# Designing a minibinder against a pancrustacean IMD domain-containing protein

A phenylalanine stands out on the helical surface of this target, an IMD domain-containing protein from Pancrustacea. Aliphatic side chains run alongside it, and charged residues border them. The binder is a 66-residue minibinder with two helices joined by a loop. All structures and binding effects described here are computed predictions, not measurements.

Target sequence: MDTDEVIKLVDGVYKNILEKFNPGARQLINAGKAYLKALHGAAAASRLFNESLLKIASNAQHGGTNDIGAALMNIVEVYKGIQDQQMNILKAFYVDLLVPLETNLEKDTKVVQFEQKKFLQNHKIRTESYSKAAATMKKQRKKKNSPQSTDKDIKVN

Starting binder sequence: SEEEREELKADLRRLLRYLERMEANAREIIRRSPGPGSPIARIILRQLAFQKAKVLRLLERLERSQ

Backbone model:
Amino acid sequence: MDTDEVIKLVDGVYKNILEKFNPGARQLINAGKAYLKALHGAAAASRLFNESLLKIASNAQHGGTNDIGAALMNIVEVYKGIQDQQMNILKAFYVDLLVPLETNLEKDTKVVQFEQKKFLQNHKIRTESYSKAAATMKKQRKKKNSPQSTDKDIKVN
Amino acid sequence: SEEEREELKADLRRLLRYLERMEANAREIIRRSPGPGSPIARIILRQLAFQKAKVLRLLERLERSQ
């Protein structure tokens, strides 16, 4: 296998991660945030509905229709339990999925960007050394830059 | 050259370790996330496995060609 071909294929893997995978994951994260915002809105509306039902139940108890008010209070308690569970699910969705997914994406993107640059620079430098010896520099193959001599001739990124 | 080939093998092993780290992160999300989060993380794992397979095939070919 030609080393120039391998360099192209490795760069292709880096490019797939940076140009397709990471932007796709970002789009998923943003859609998840929009979905979570809509669920928060629905949960807030559900709380307002239950507060109104609580007022009706309380008025029925004080207005002399105790059997109806007691039944409504039981319904209010069921709805409150459902709303508490909805909020727990929303919190878990944010804390256990969206936050770590975004944090890992940000961290991994920086690492992969740094490593791609380092890889290309290392092989570009090697290619440039050969090009100087042959008369033409840097235009030959940026991703085939293995010009030097040693792996450690750099390089800070 | 032999030196260049060894450098590329090292670069491939390094890239493989980064892909494995990303996979471990996605698996942790699946472990922590009941409900709808798991399908998202499974899609991520599938895409990472595809790239990892490419890297493994390249590494194997470099090792065979000496």
């Amino acid at each position: 296998m030609d080393t120039d071909e391998v360099i192209k294929l490795v760069d292709g893997v880096y490019k797939n991660i940076l140009e397709k995978f990471n932007p796709g994951a970002r789009q998923l994260i943003n859609a998840g945030k929009a979905y979570l915002k809509a669920l928060h809105g629905a949960a807030a509306a559900s709380r307002l509905f239950n507060e109104s039902l609580l007022k009706i139940a309380s008025n029925a108890q004080h207005g002399g229709t105790n059997d109806i008010g007691a039944a409504l209070m039981n319904i209010v308690e069921v709805y409150k339990g459902i709303q508490d569970q909805q909020m727990n699910i929303l919190k878990a969705f944010y804390v256990d999925l969206l936050v770590p997914l975004e944090t890992n994406l940000e961290k991994d993107t920086k690492v992969v960007q740094f490593e791609q640059k380092k890889f290309l620079q290392n092989h570009k430098i090697r290619t440039e050394s050969y090009s100087k010896a042959a008369a033409t520099m840097k235009k030959q193959r940026k991703k085939k830059n293995s010009p030097q001599s040693t792996d450690k001739d750099i390089k800070v990124n | 050259s032999e030196e260049e080939r060894e450098e590329l093998k090292a670069d491939l092993r390094r890239l493989l370790r980064y892909l494995e780290r990303m996979e471990a992160n996605a698996r942790e999300i699946i472990r922590r996330s009941p409900g709808p989060g798991s399908p998202i993380a499974r899609i991520i794992l599938r895409q990472l496995a595809f790239q990892k397979a490419k890297v493994l095939r390249l590494l194997e070919r470099l090792e065979r060609s000496q």

At the start, the binder's first helix runs from the target's T3 and H123, past E115, to D96. Its second helix returns from that phenylalanine, the target's F21, past V13 toward M1. Edits always refer to binder residues, and each mutant is made from and compared with the best design so far.

## The aliphatic stripe and the edge at target D96

L19I, in the first helix, is predicted to be harmless but brings no gain, so leucine stays. Both side chains only graze the target's I17, which probably leaves little for a change in branching to affect.

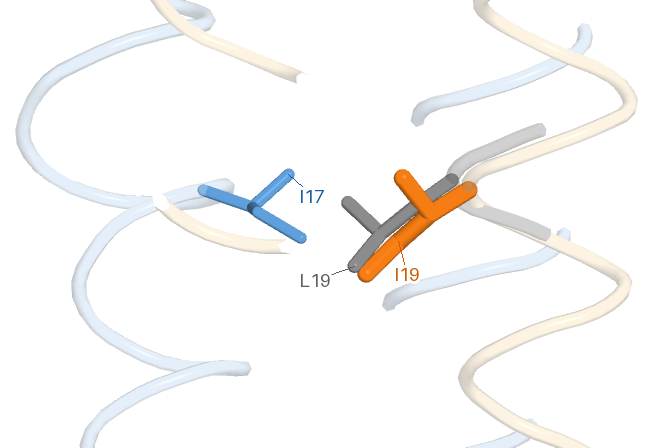
L19I beside the target's I17, with the old side chain in gray, the new one in orange and target residues in blue. Throughout, dashed lines are the polar contacts of just the one model drawn; the text goes by what most predictions agree on, which may be fewer bonds.

R32K leaves predicted binding about the same and is not kept. Near the end of the first helix, arginine rests against the target's D96 and forms a salt bridge with it. Lysine keeps the charge but hardly reaches D96, which suggests that the bridge contributes little.

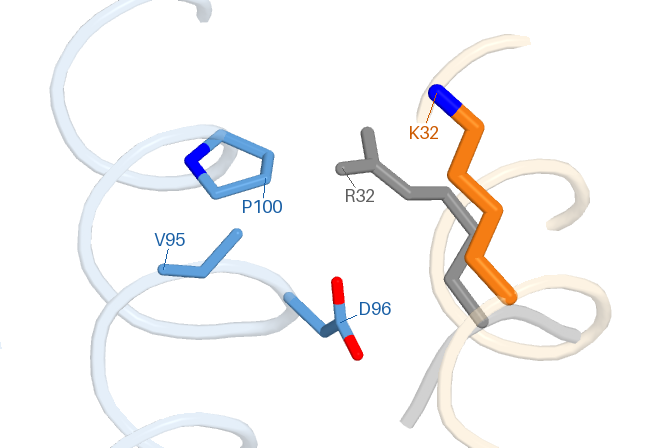
R32K with the target's V95, D96 and P100.

The mutant L12F/L15F/Q51L is predicted to be damaging and is discarded. In the starting design, the binder's L12 lies against the target's V10, L15 against V13 and Y14, and Q51 against V13 and N16, with a hydrogen bond to N16. The mutant cannot be placed reliably on the target, and this result alone does not show which edit is responsible.

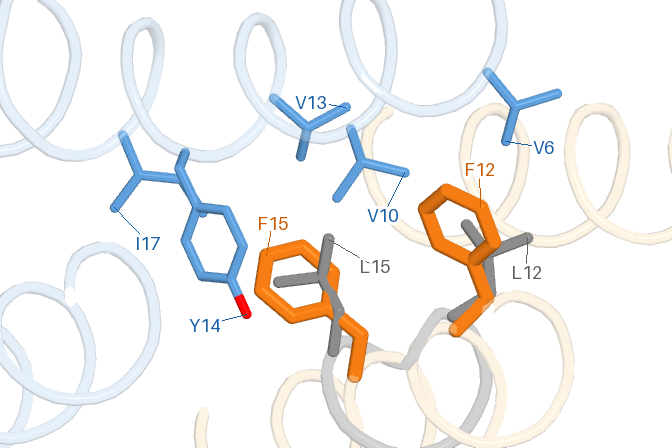
L15F and L12F, laid onto the earlier design's pose, with the target's V6, V10, V13, Y14 and I17.

With L15F alone, predicted binding is weaker, and the binding mode is again uncertain. This edit is therefore enough to do harm. A plausible reason is that the space beside the target's V13 and Y14 fits a leucine but not a larger, rigid ring. L15 stays.

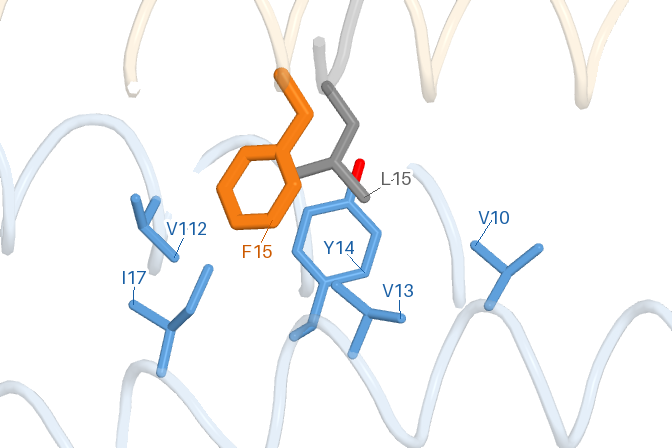
L15F among the target's V10, V13, Y14, I17 and V112.

## Around target F21 and E115

S33A/L48Y is predicted to be helpful and becomes the best design so far. In the second helix, L48 has no consistent partner, whereas tyrosine meets the ring of the target's F21 and hydrogen-bonds to D108. The binder's M22 loses its own contact with F21. At the end of the first helix, alanine gives up the serine's hydrogen bond to the backbone of the target's D96 and just brushes D96 and L97. Tyrosine suits a spot that is both aromatic and polar, but the two edits are not tested separately.

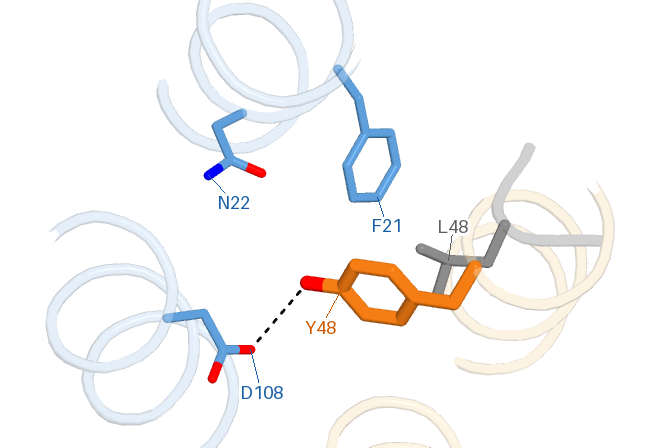
L48Y with the target's F21, N22 and D108.

R14Q is predicted to be harmful and is dropped. The first-helix arginine forms a salt bridge with the target's E115, although it also sits near the positive K118. With neutral glutamine, no dependable complex emerges, so the attraction to E115 may outweigh the repulsion from K118.

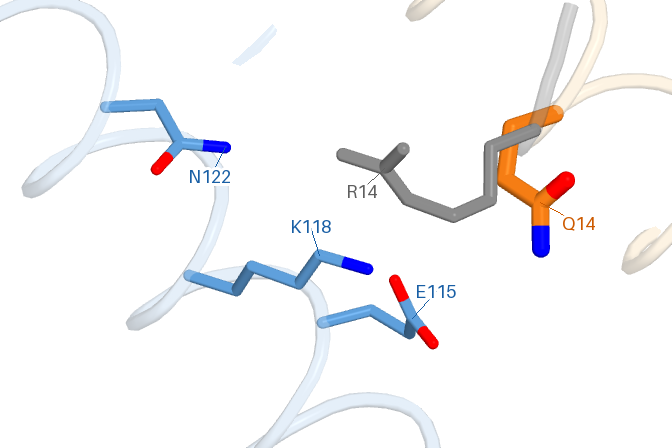
R14Q with the target's E115, K118 and N122.

## The ends of the chain and the first helix

Predicted binding is weaker for R5K/L62I, and neither edit is kept. The binder's R5 makes a glancing contact with the target's T3 that lysine does not sustain. Near the binder's other end, isoleucine touches the target's V6 just as leucine does. These small differences do not clearly explain the loss.

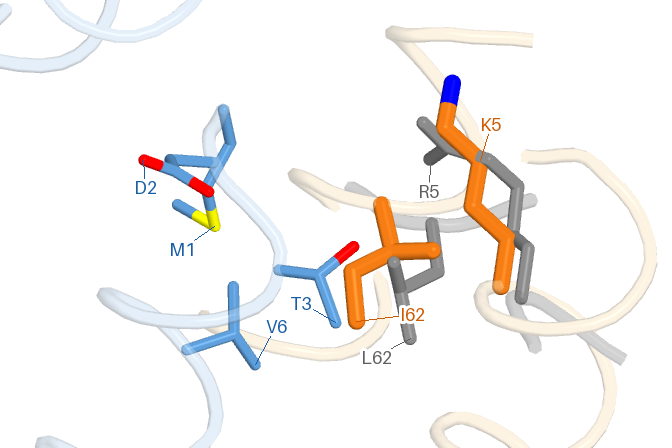
L62I and R5K with the target's M1, D2, T3 and V6.

R14A is predicted to be damaging, so arginine stays. Alanine loses the salt bridge to the target's E115 and finds no other partner, and a new contact between the binder's Y18 and the target's D108 does not compensate. Together with R14Q, this points to a need for a long, positively charged side chain here.

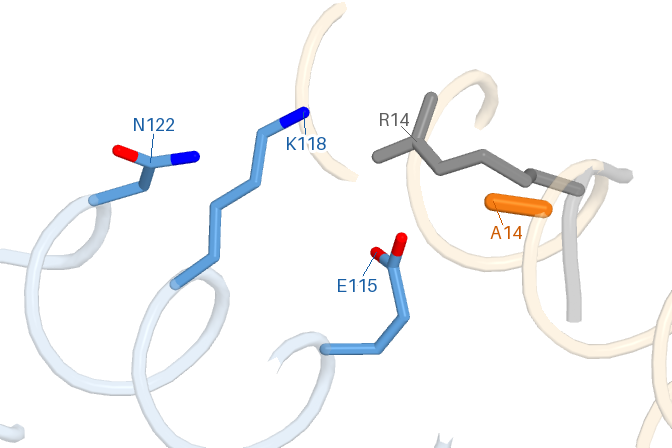
R14A with the target's E115, K118 and N122.

A10R is predicted to be advantageous and is carried forward. Neither alanine nor arginine stays in touch with the target, so the contacts do not explain the gain. Arginine might steady the first helix by pairing with the binder's own E6 or E7, though that is conjecture.

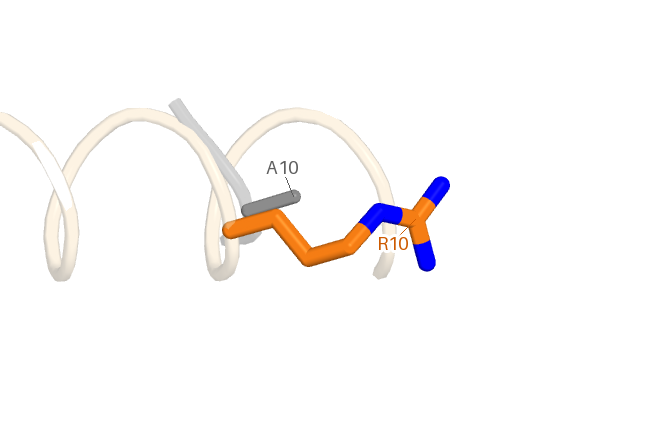
A10R, with no target residue close enough to be drawn.

## The target's acidic border and N-terminal end

Y18N/P34V is predicted to be tolerated, with no advantage, and is set aside. The binder's Y18 covers the target's V111 and E115 and hydrogen-bonds to E115, while the shorter asparagine only skims E115. In the loop, P34 contacts the target's A92, whereas valine lightly touches L97. Other contacts shift too: the binder's L15 gains the target's V13, and R32 loses its salt bridge. Neither tyrosine nor proline appears essential.

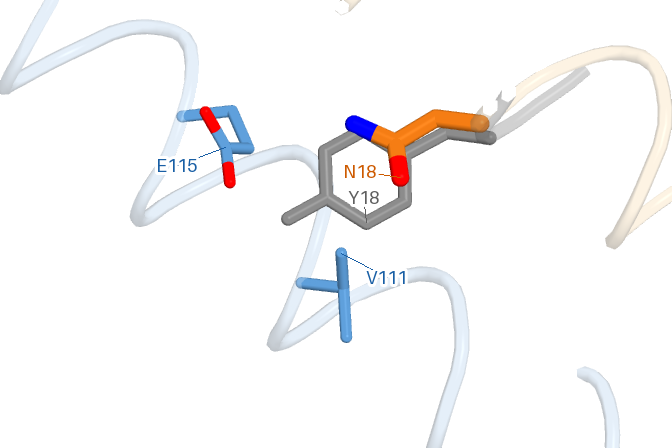
Y18N with the target's V111 and E115.

R32K, now made in the design carrying A10R, S33A and L48Y, is again predicted to be harmless without helping, and is not adopted. The salt bridge to the target's D96 fades to a marginal contact, while the binder's distant L62 picks up the target's M1. The bridge looks dispensable in this background too.

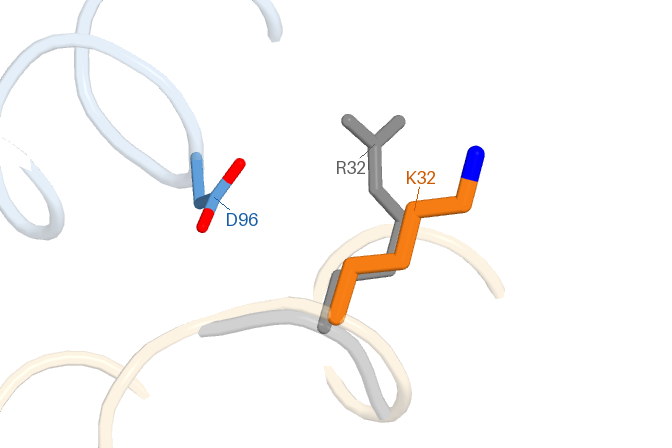
R32K beside the target's D96.

For L12D/R32M/L58M, predicted binding is essentially unchanged, and the best design so far stands. Aspartate keeps only faint contact with the target's V6 and V10, where leucine sits against V10, and M32 lets go of D96. In the second helix, the flexible M58 reaches the target's M1 and V6 as well as L9, the leucine's partner. The binder's Y18 also trades the target's V111 for I17. Gains may be offsetting losses, so this does not show that a charge beside V10 is harmless alone.

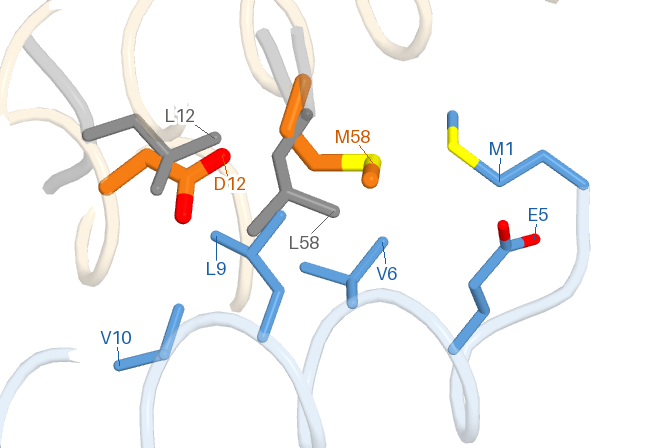
L58M and L12D with the target's M1, E5, V6, L9 and V10.

## The middle of the second helix

Q51I makes predicted binding much weaker and is rejected. Glutamine lies along the target's V13, N16 and I17 and hydrogen-bonds to N16, while the isoleucine mutant has no trustworthy placement. This partly polar spot may need a slender side chain with a polar tip, and isoleucine is branched and entirely nonpolar. The earlier mutant containing Q51L fits this view but cannot confirm it, since it also carries L15F.

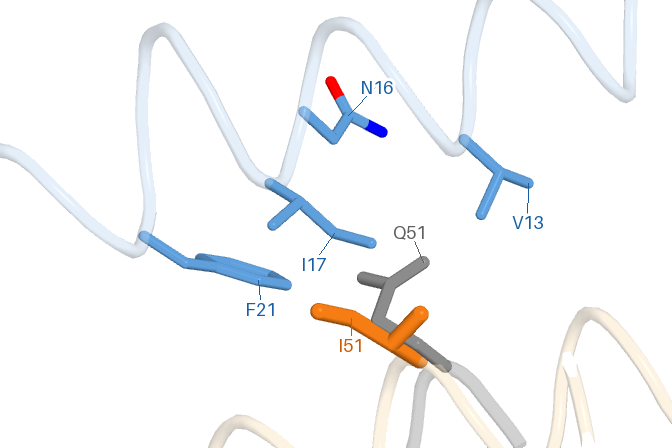
Q51I with the target's V13, N16, I17 and F21.

With Q47E, predicted binding is stronger, and this mutant becomes the best design so far. Glutamate lies against the target's F21 as glutamine does, and the binder's Y48 loses its contact with that ring. No new salt bridge to the target appears, so the contacts leave the improvement unexplained.

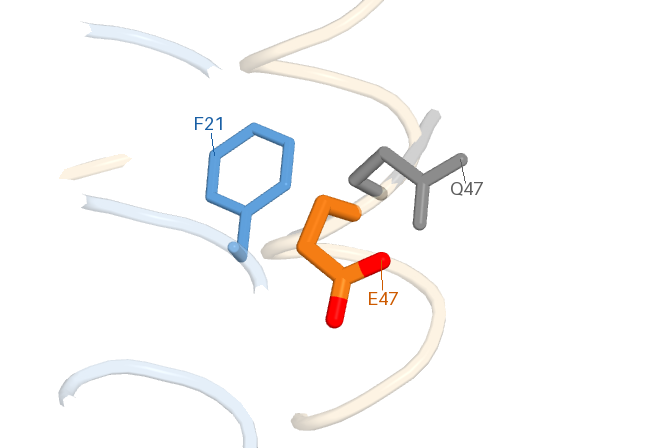
Q47E beside the target's F21.

## Facing the target from A92 to D108

A33Q is predicted to be harmful, and alanine is retained. The binder's A33 now sits against the target's L97. Glutamine instead contacts D96 and hydrogen-bonds to the backbone of A92, while the binder's P34 loses its hold on A92. A small nonpolar side chain probably fits this corner better, despite the added hydrogen bond.

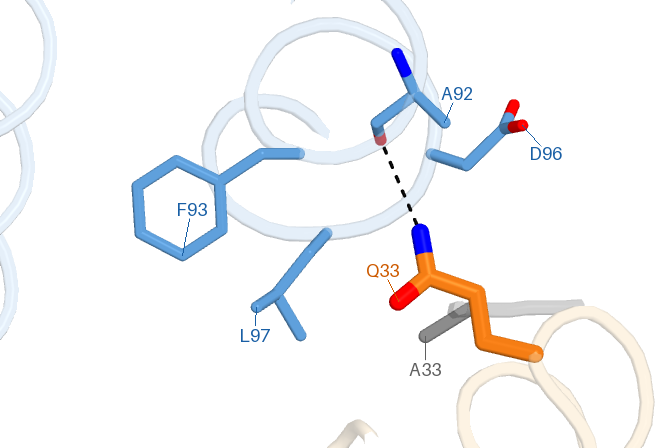
A33Q with the target's A92, F93, D96 and L97.

N25H is predicted to be damaging and is not kept. The first-helix asparagine only grazes the target's N104, K107 and D108, while histidine presses against N104. The binder's Y48 regains the target's F21, but Y18 loses E115 and M22 loses V112. The bulkier ring may nudge the helix away from these partners.

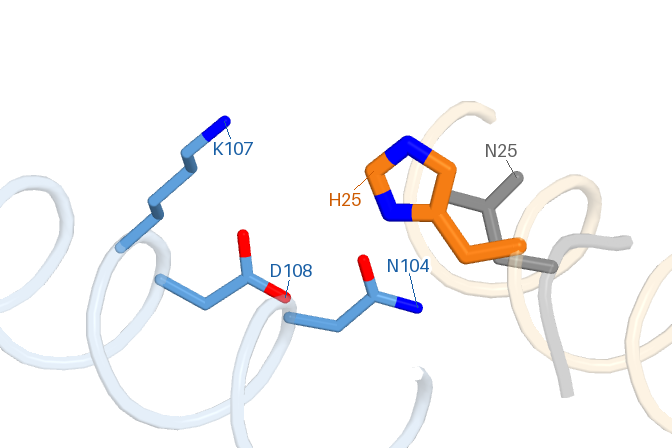
N25H with the target's N104, K107 and D108.

## The target's F119, V6 and M1

D11E/I44L/L58I is predicted to be very harmful and is discarded. The binder's D11 rests on the target's F119 and hydrogen-bonds to H123. Glutamate keeps both and adds a hydrogen bond to N122, but the binder's L8 loses F119. L44 touches the target's F21 and L101 as isoleucine does, and I58 adds V6 to its contact with L9. The longer glutamate may displace L8, but the contacts do not account for so large a loss, and no edit is isolated.

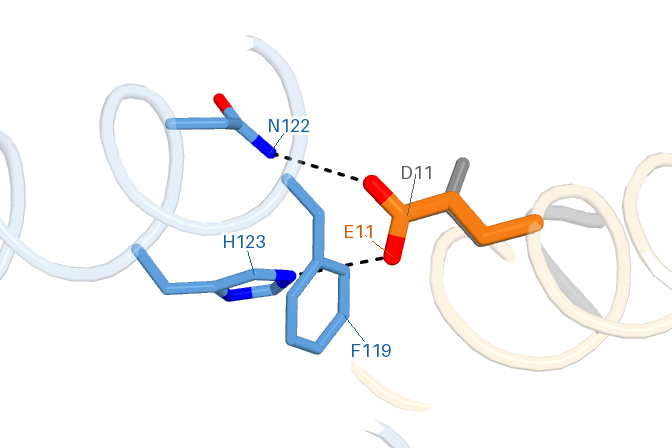
D11E with the target's F119, N122 and H123.

Y18I/P34G/L58I is predicted to be advantageous, and all three edits are carried forward. I18 still covers the target's V111 and E115, without the tyrosine's hydrogen bond. Glycine gives up the proline's contacts with the target's A92 and F93, and I58 again spans V6 and L9. The binder's Y48 returns to the target's F21 and releases D108. Better nonpolar packing or a more flexible loop could contribute, but no edit can be credited alone. The result does cast suspicion on D11E or I44L in the previous mutant.

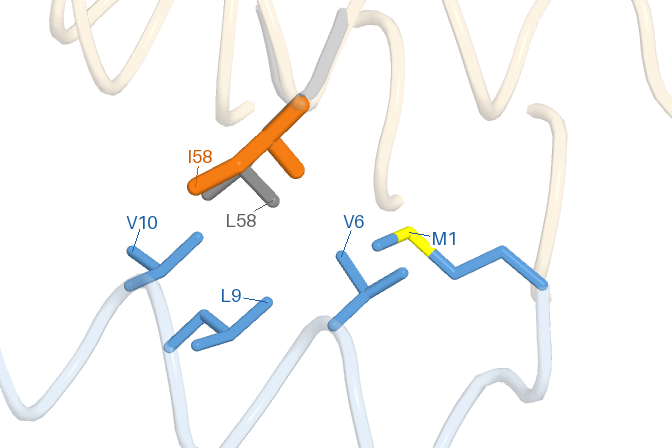
L58I with the target's M1, V6, L9 and V10.

Predicted binding is weaker with S65A, so serine stays. At the binder's tail, both residues have only slight contact with the target's M1. Elsewhere, the binder's I58 loses the target's V6, R14 sits less closely against E115, and R32 loses its salt bridge, while Y48 regains its hydrogen bond to D108. The local contacts do not explain these shifts.

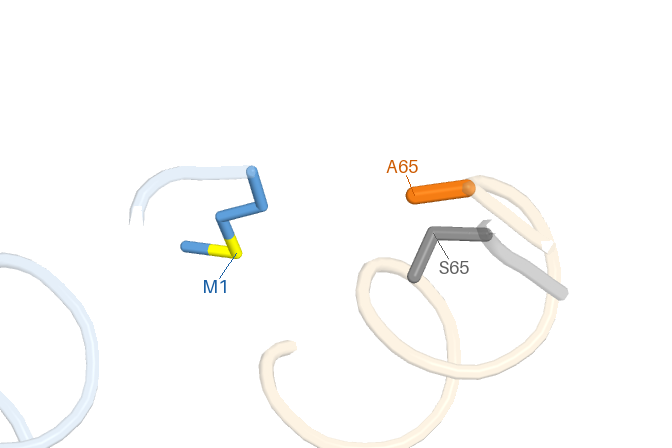
S65A beside the target's M1.

## The whole interface

The best design overall is the starting binder with A10R/Y18I/S33A/P34G/Q47E/L48Y/L58I. Its predicted binding is far stronger than at the start, and its interface is modelled with confidence.

Final binder sequence: SEEEREELKRDLRRLLRILERMEANAREIIRRAGGPGSPIARIILREYAFQKAKVLRILERLERSQ

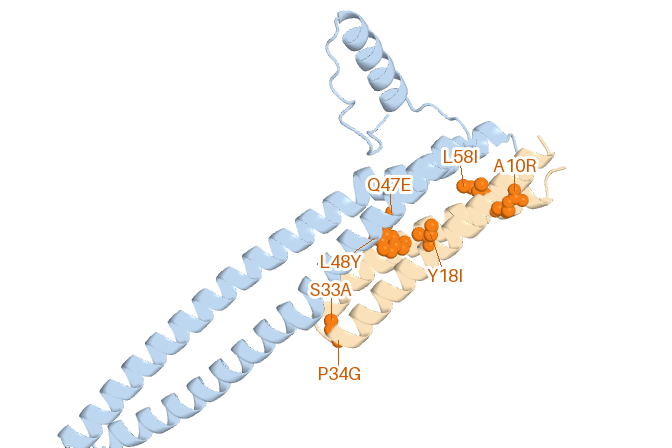
The final complex, with the target in pale blue, the binder in pale orange and the side chains that differ from the start as orange spheres.

The predictions favor aliphatic side chains along the target's stripe of V6, L9, V10, V13 and Y14, supplied by the binder's L8, L12, L15, V55, I58 and L62. The target's F21 is surrounded by the binder's I43, I44, E47 and Y48, and that tyrosine also hydrogen-bonds to the target's N22 in the final model.

Among polar positions, the predictions favor arginine at binder position 14, opposite the target's E115, and glutamine at 51, beside V13 and I17. Aspartate at 11, against the target's F119 and H123, is the safer choice on less direct evidence. Compact side chains are preferred at binder positions 25 and 33, while 18 accepts isoleucine and 32 does not need its salt bridge. R10 and E47 are favored for reasons the contacts do not reveal.

The predictions argue against phenylalanine at binder position 15, a neutral residue at 14, isoleucine at 51, histidine at 25, glutamine at 33 and alanine at 65. On this target, an extra contact or hydrogen bond is not enough by itself to strengthen predicted binding.